Side-chain replacements in a minibinder against a bacterial MaoC family dehydratase

Target, a bacterial MaoC family dehydratase: MTIREHAVKKAFLEDLAPGQVFTSDARAVLDAGAIKRFAGEFDPQPFHLDEASARPTFFKKLVASGWHTTAVTMQLVVKTLPLSHGVIGSGVDELRWPRPVKPGDTLRLHCEVIEVTPSKLDPSRGTVRVRMMTLNQHDQPVQTMVANLIAFRRPKEAT

Starting binder: GKWKLDLENLSDEQILIVLNGQLRRAKALKAKGKFVKAAEKLIKASKKMIKAVKNGEDPAKYQEEFDETTNELDELDDEAEQ

Modelled complex:
Amino acid sequence: MTIREHAVKKAFLEDLAPGQVFTSDARAVLDAGAIKRFAGEFDPQPFHLDEASARPTFFKKLVASGWHTTAVTMQLVVKTLPLSHGVIGSGVDELRWPRPVKPGDTLRLHCEVIEVTPSKLDPSRGTVRVRMMTLNQHDQPVQTMVANLIAFRRPKEAT
Amino acid sequence: GKWKLDLENLSDEQILIVLNGQLRRAKALKAKGKFVKAAEKLIKASKKMIKAVKNGEDPAKYQEEFDETTNELDELDDEAEQ
Repeated sequence: MTIREHAVKKAFLEDLAPGQVFTSDARAVLDAGAIKRFAGEFDPQPFHLDEASARPTFFKKLVASGWHTTAVTMQLVVKTLPLSHGVIGSGVDELRWPRPVKPGDTLRLHCEVIEVTPSKLDPSRGTVRVRMMTLNQHDQPVQTMVANLIAFRRPKEAT
Repeated sequence: GKWKLDLENLSDEQILIVLNGQLRRAKALKAKGKFVKAAEKLIKASKKMIKAVKNGEDPAKYQEEFDETTNELDELDDEAEQ
């Protein structure tokens, strides 16, 4: 039996259209240790550092930093979007954290292309706007945003 | 809690994913006999919103009921984890 590689076909600007959907096969799980390590370095608030310190806070329990959720989301984006030149972002709009991520939550990504705009200044590329929804194991959104990504046209044959 | 579904930042397809997710979750809990009354409320609320979206009606009409029943179920889950 030949081992069949599941190569993801790379997408160029010409391959992208509004309404197109990409969903993650991979899942990401944030455990309490990872949550505390990230917070210790990047977001050292009581509700991200320690279960006991979190108890009297608004969240009442240990939850991940929203920025940690965003970093994990980027990991899922890289594994999900098959862009030919990697995932190159020019910015994000409307970043929201509608629900916290708890220890043990399992995250997945849903992406929908909402707009594709060729560059007026550089015909080799364009902007792709992608509405991204990061979901927990109950399909509740833990992060939403619109990413503004750069996509490239297929190279012309060199002469 | 007090979290709510943000209808303005999701497409119709994404809204349906979330609603069907809650419907599936609530049905599974009811089938196991866990939180049955809260699960039944969420089933009803989810079906109303799903129908509204599929019929081209404004789902915001039913959002308060959906958010309240989702938060009730979330609170019950959180208490059971302690």

All structures and binding outcomes described here are computed predictions rather than measurements.

1. The first variant combines Q22->M and R25->L in helix 1 of the binder and is predicted to be severely damaging relative to the starting design, which remains the reference (the best design so far). Q22 hydrogen-bonds to the backbone of target H138 and rests against target Q140, whereas M22 keeps only the Q140 contact. L25 lies against target H138, as R25 does. Among other shifts, binder D74 loses its hydrogen bond to target Q140, and binder D78 its salt bridge to target K102. Hydrophobic side chains may suit this polar target loop poorly, but the two effects cannot be separated.

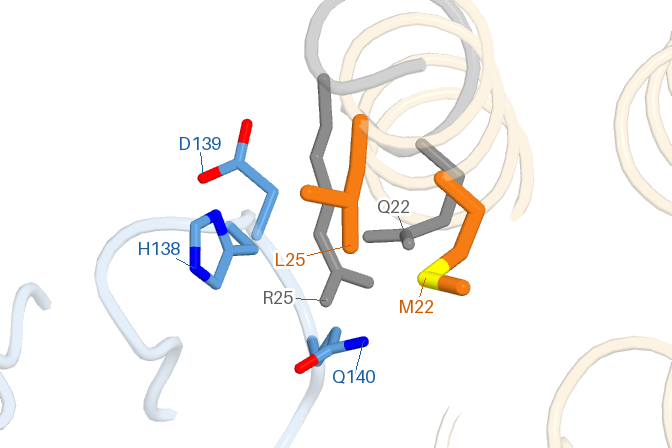
Q22->M and R25->L beside target H138, D139 and Q140, with old side chains in gray, new ones in orange and target residues in blue. Here and below, any dashes link polar atoms that lie close in one sampled model; some don't hold up in repeat predictions, and the text doesn't count them.

2. Together, I17->L and G21->K in helix 1 are predicted to be harmful. Leucine keeps the isoleucine's contact with target H110 but exchanges target M133 for D139. K21 forms a salt bridge with target D139, which glycine hardly reaches, while binder R24 loses its own bridge to that residue. The new ion pair may therefore only displace an existing one, leaving the lost hydrophobic contact uncompensated.

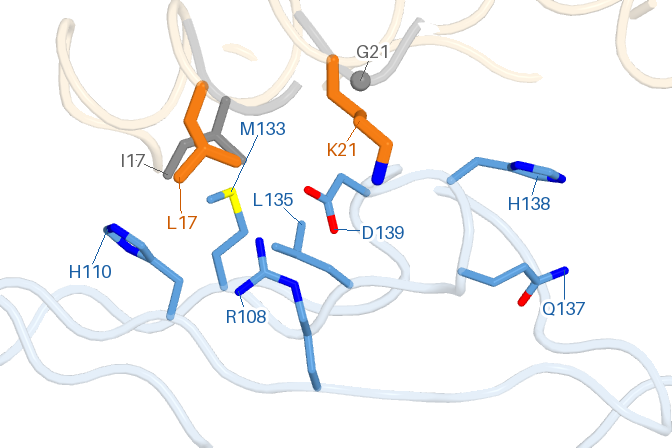
I17->L and G21->K with nearby target residues, including H110, M133 and D139.

3. S11->R, in the loop before helix 1, is predicted to be damaging. The serine's hydrogen bond to target E112 becomes a salt bridge, and the arginine also lies against target I114 and R131. However, binder D6 loses its salt bridge to target R96, which suggests that accommodating the larger side chain disturbs the rest of the loop.

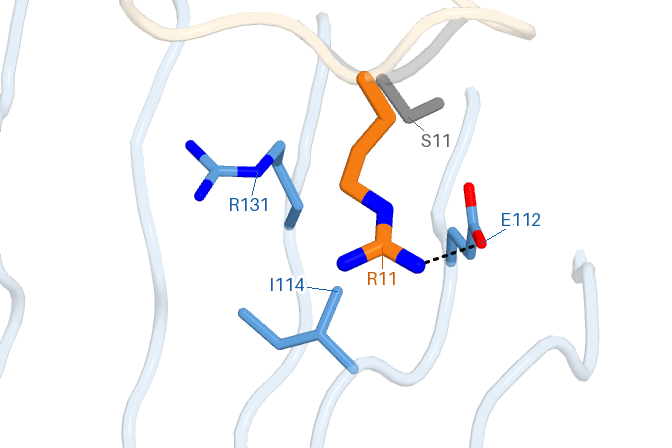
S11->R beside target E112, I114 and R131.

4. The loop replacement D6->E is predicted to be advantageous, and this variant becomes the reference. Glutamate preserves the salt bridge to target R96 and, being one methylene longer, also reaches target P98. Binder W3 gives up its contact with that proline, while binder L5 gains one with target P141. The extra reach plausibly lets the loop settle better while retaining the ion pair.

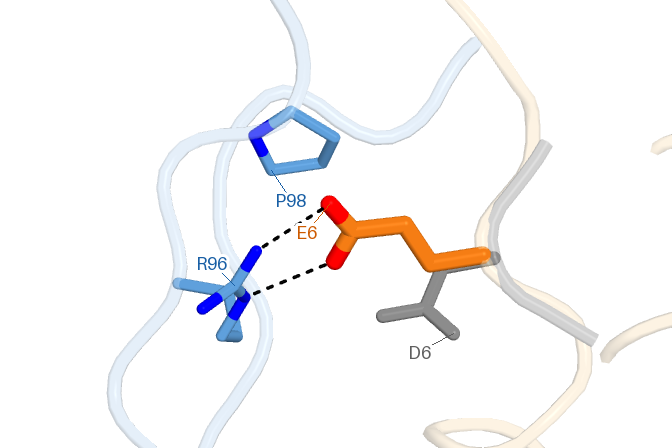
D6->E beside target R96 and P98.

5. In helix 1, E13->W is predicted to be harmful. E13 sits near the like charge of target E112. Tryptophan removes that repulsion but only grazes target V21, H110 and E112. Removing the charge is apparently not enough, perhaps because the large ring is left with little to bury itself against.

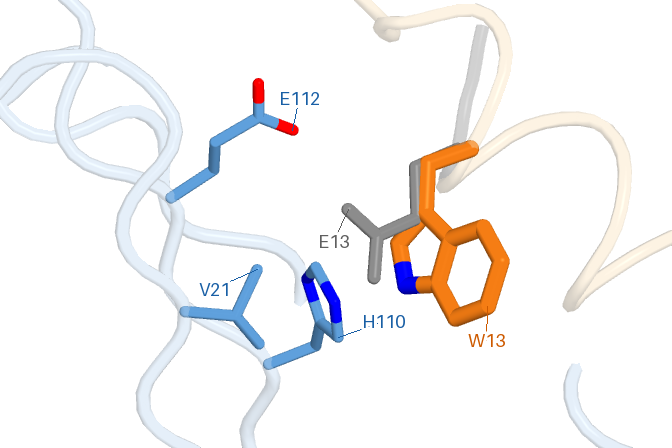
E13->W beside target V21, H110 and E112.

6. A variant carrying the loop replacements K4->R and E8->D is predicted to be damaging. Either side chain at position 4 only brushes target P98, and the marginal contact of E8 with target R131 disappears with the shorter aspartate. Both charges are conserved, and these small contact changes do not explain the result.

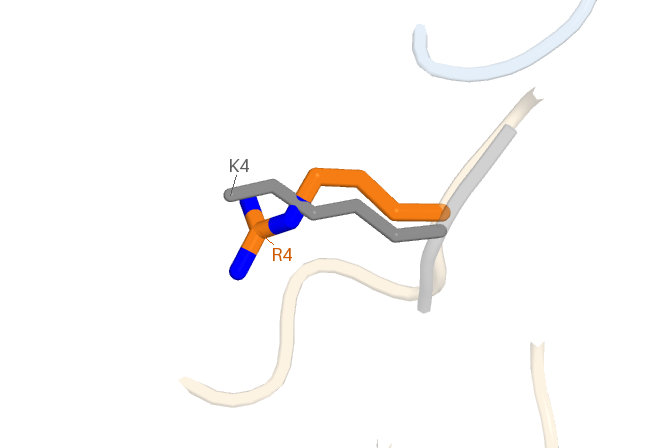
K4->R, with no target residue close enough to be drawn.

7. In helix 3, D74->S is predicted to be harmful. Serine retains the hydrogen bond to target Q140 but cannot replace the aspartate's salt bridge with target R99. Binder W3 also loses its contacts with target F58, F59 and P100. Because W3 lies against the same arginine, the salt bridge may help organize the surface that receives the tryptophan.

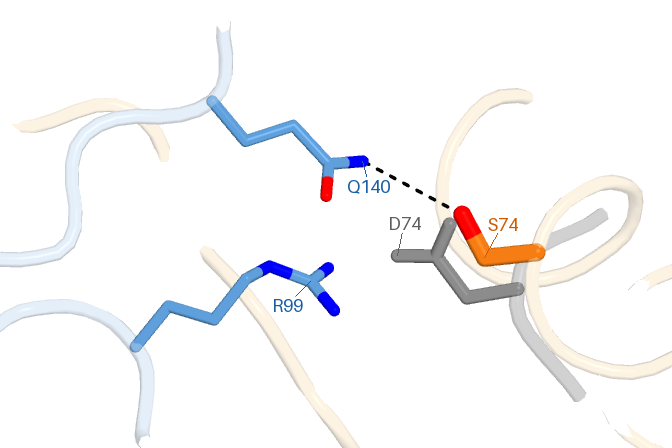
D74->S beside target R99 and Q140.

8. Pairing I17->N with Q22->I in helix 1 is predicted to be severely harmful. In the reference, I17 covers target H110 and M133, and Q22 hydrogen-bonds to the backbone of target H138 while touching target Q140. The variant cannot be placed reliably on the target, so its contacts are unknown. It puts a polar group at a hydrophobic contact and a branched hydrocarbon beside a polar loop, and either mismatch could contribute.

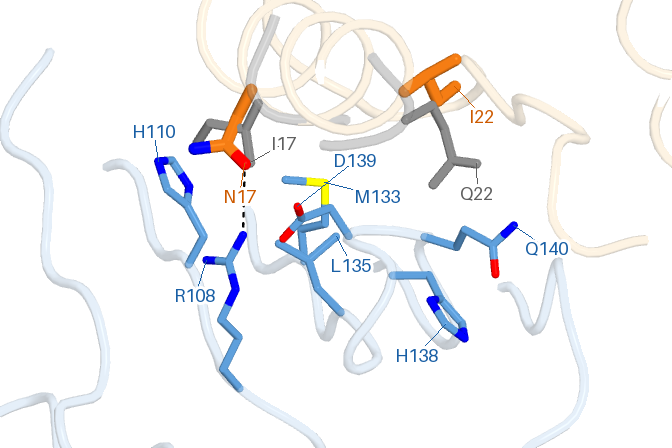
I17->N and Q22->I with nearby target residues, including H110, M133, H138 and Q140.

9. G1->R and N9->E, both in the binder's N-terminal loop, are jointly predicted to be damaging. G1 has no stable contact, and R1 only skims target F58 and K60. N9 makes a backbone hydrogen bond with target R131, whereas E9 forms a salt bridge with target R96 but approaches the like charge of target E94. Binder W3 exchanges target F58 and F59 for P98, and binder L5 leaves target P141. Repulsion and lost packing may outweigh the new ion pair.

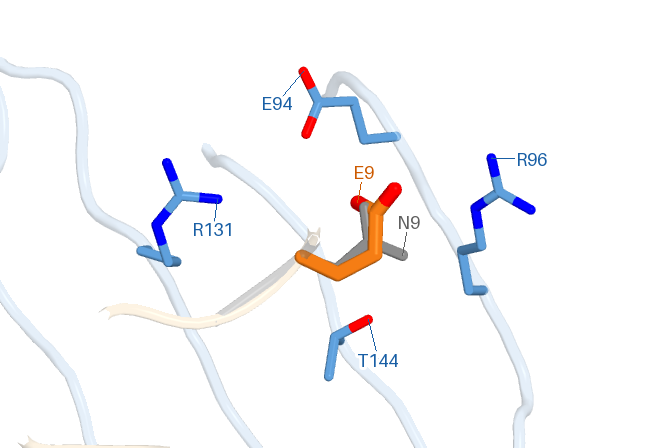
N9->E beside target E94, R96, R131 and T144.

10. The combination of N9->Y in the loop and Q14->M in helix 1 is predicted to be helpful, and both replacements enter the reference. Y9 keeps the backbone hydrogen bond with target R131 and lays its uncharged ring against target E94 and R96. M14 gives up the glutamine's hydrogen bonds to target H110 and the R131 backbone, but still nestles among target H110, R131 and M133 and adds E112. Broader packing on the target's strands is a likely explanation, although neither replacement can be credited alone.

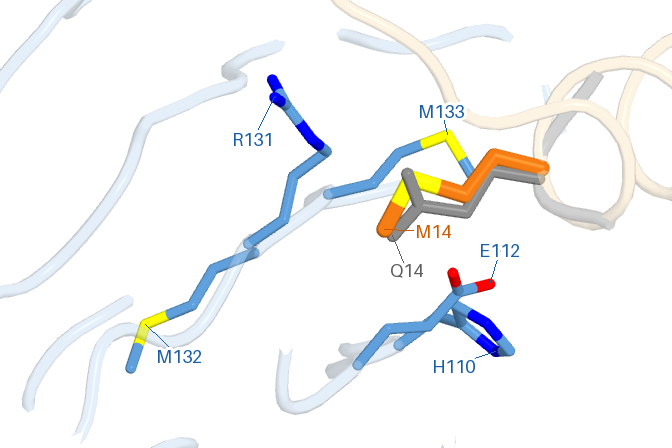
Q14->M among target H110, E112, R131, M132 and M133.

11. Q22->S in helix 1 with N71->Q in helix 3 is predicted to be tolerated, leaving the reference unchanged. S22 loses the hydrogen bond to the backbone of target H138 and the contact with target Q140. Q71 loses the asparagine's faint contact with target R99, and binder D74 no longer hydrogen-bonds to target Q140. These bonds thus appear dispensable here, so their loss alone is unlikely to explain variant 1.

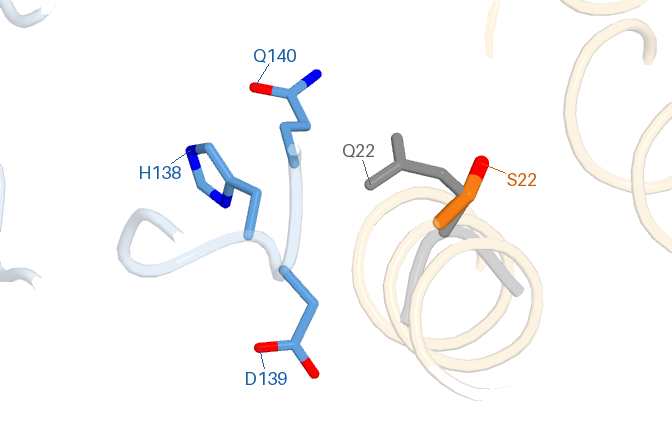
Q22->S beside target H138, D139 and Q140.

12. With E13->D in helix 1 and E81->R in helix 3, the change is predicted to be harmless but without benefit, and it is not carried forward. D13, like the glutamate, remains near the negative charge of target E112. E81 has no stable contact in the reference, whereas R81 forms a salt bridge with target D105 and a hydrogen bond to the backbone of target P103. Its proximity to the positive target K102 may offset these gains.

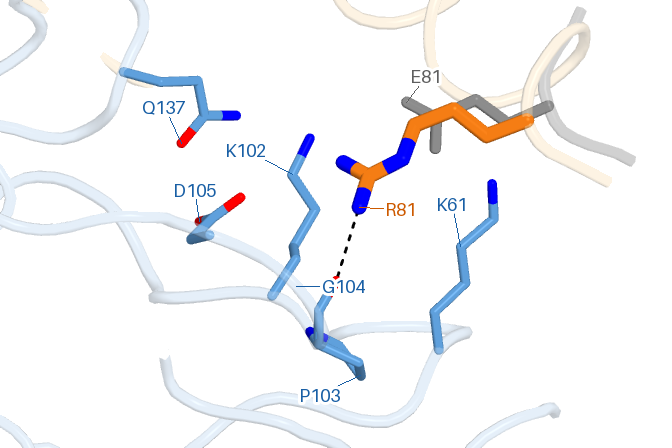
E81->R with nearby target residues, including K102, P103 and D105.

13. The loop replacement E6->S is predicted to be damaging. The salt bridge to target R96 and the contact with target P98 both disappear, and serine finds no lasting partner. Together with variant 4, this suggests that position 6 benefits from both negative charge and reach.

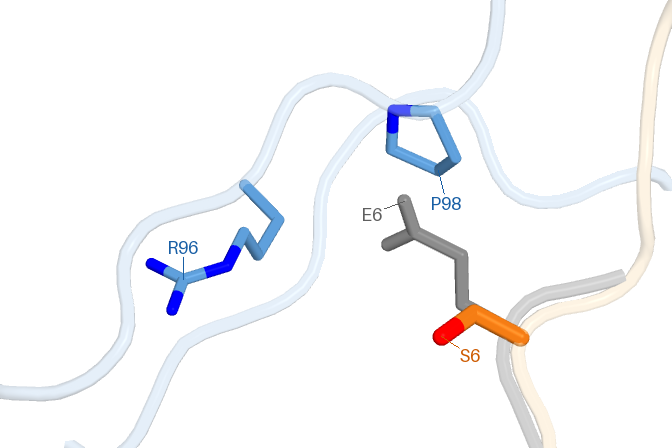
E6->S beside target R96 and P98.

14. Introducing M14->Y and R25->S into helix 1 is predicted to be highly damaging. In the reference, M14 fits among target H110, E112, R131 and M133, and R25 leans on target H138. No dependable bound arrangement emerges for the variant. A rigid ring may not fit where flexible methionine does, or the arginine may matter, since variant 1 also replaces it.

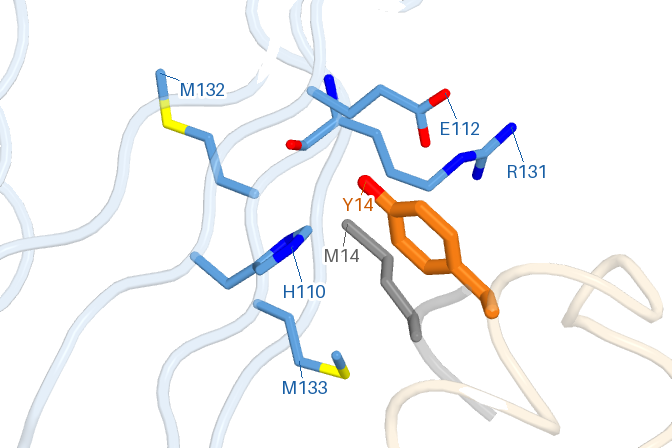
M14->Y among target H110, E112, R131, M132 and M133.

15. On its own, the loop replacement K4->R is predicted to be neutral, and the reference keeps its lysine. K4 scarcely meets target P98, and R4 has no persistent contact. This points toward E8->D, or the pairing, as the liability in variant 6, although the reference has since changed.

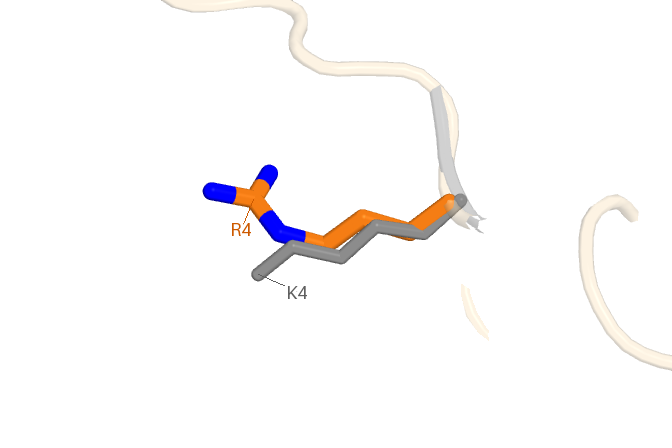
K4->R, with no target residue near enough to appear.

16. E13->R and L19->A in helix 1 are together predicted to be advantageous, and the variant becomes the reference. R13 turns the repulsion with target E112 into a salt bridge and also rests against target V21. Position 19 has no stable target contact before or after, and binder L10 loses its contact with target M133. The charge reversal is the more evident explanation, but an indirect contribution from A19 cannot be excluded.

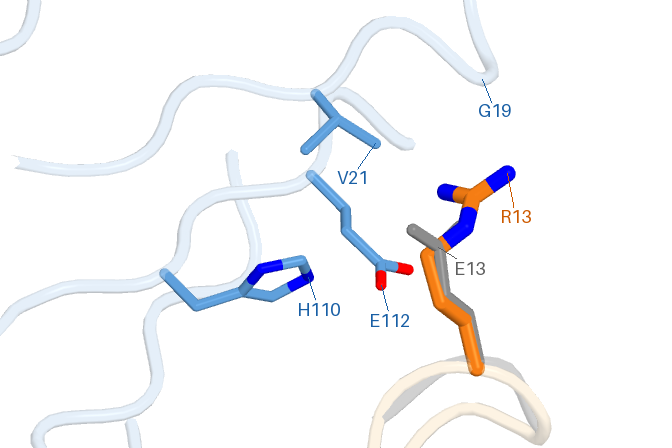
E13->R beside target G19, V21, H110 and E112.

The best design overall carries D6->E, N9->Y, E13->R, Q14->M and L19->A. It is predicted to bind far better than the starting design, and its interface is modelled with confidence.

Final binder: GKWKLELEYLSDRMILIVANGQLRRAKALKAKGKFVKAAEKLIKASKKMIKAVKNGEDPAKYQEEFDETTNELDELDDEAEQ

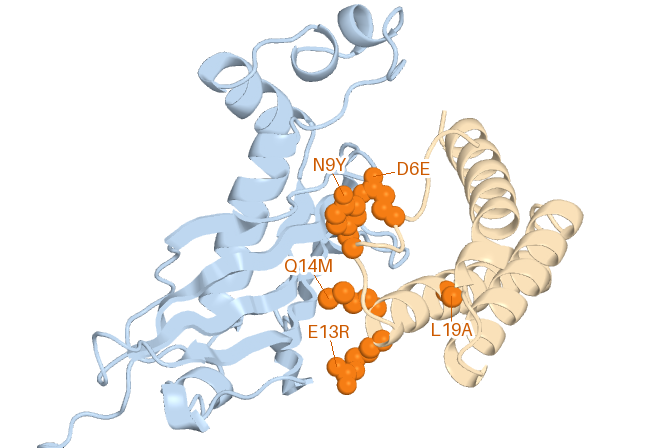
The final complex, with the target in pale blue, the binder in pale orange and side chains that differ from the start as orange spheres.

Against this target, the predictions favor a binder that covers the strand surface around target H110 and M133 with medium-sized hydrophobic side chains, here M14, I17 and V18. Aromatic residues in the binder's loop extend the packing, with W3 against target F58, F59, R99 and P100, and Y9 across the oppositely charged target E94 and R96. Around these contacts, complementary charges are favored: a long acidic side chain at position 6 for target R96, aspartate at 74 for target R99, and arginine at 13 for target E112. The final model also pairs binder R24 with target D139 and binder D78 with target K61 and K102, although neither position is varied.

The predictions disfavor trimming the acids at binder positions 6 and 74 to serine, enlarging S11 to arginine, and placing tryptophan at 13. Paired replacements argue, less directly, against tyrosine at 14, leucine or asparagine at 17, an acid at 9, hydrophobic residues at 22 and the loss of R25, whereas a small polar residue at 22 is tolerated. An added salt bridge brings no predicted benefit in the variants where it displaces an existing one or sits beside a like charge.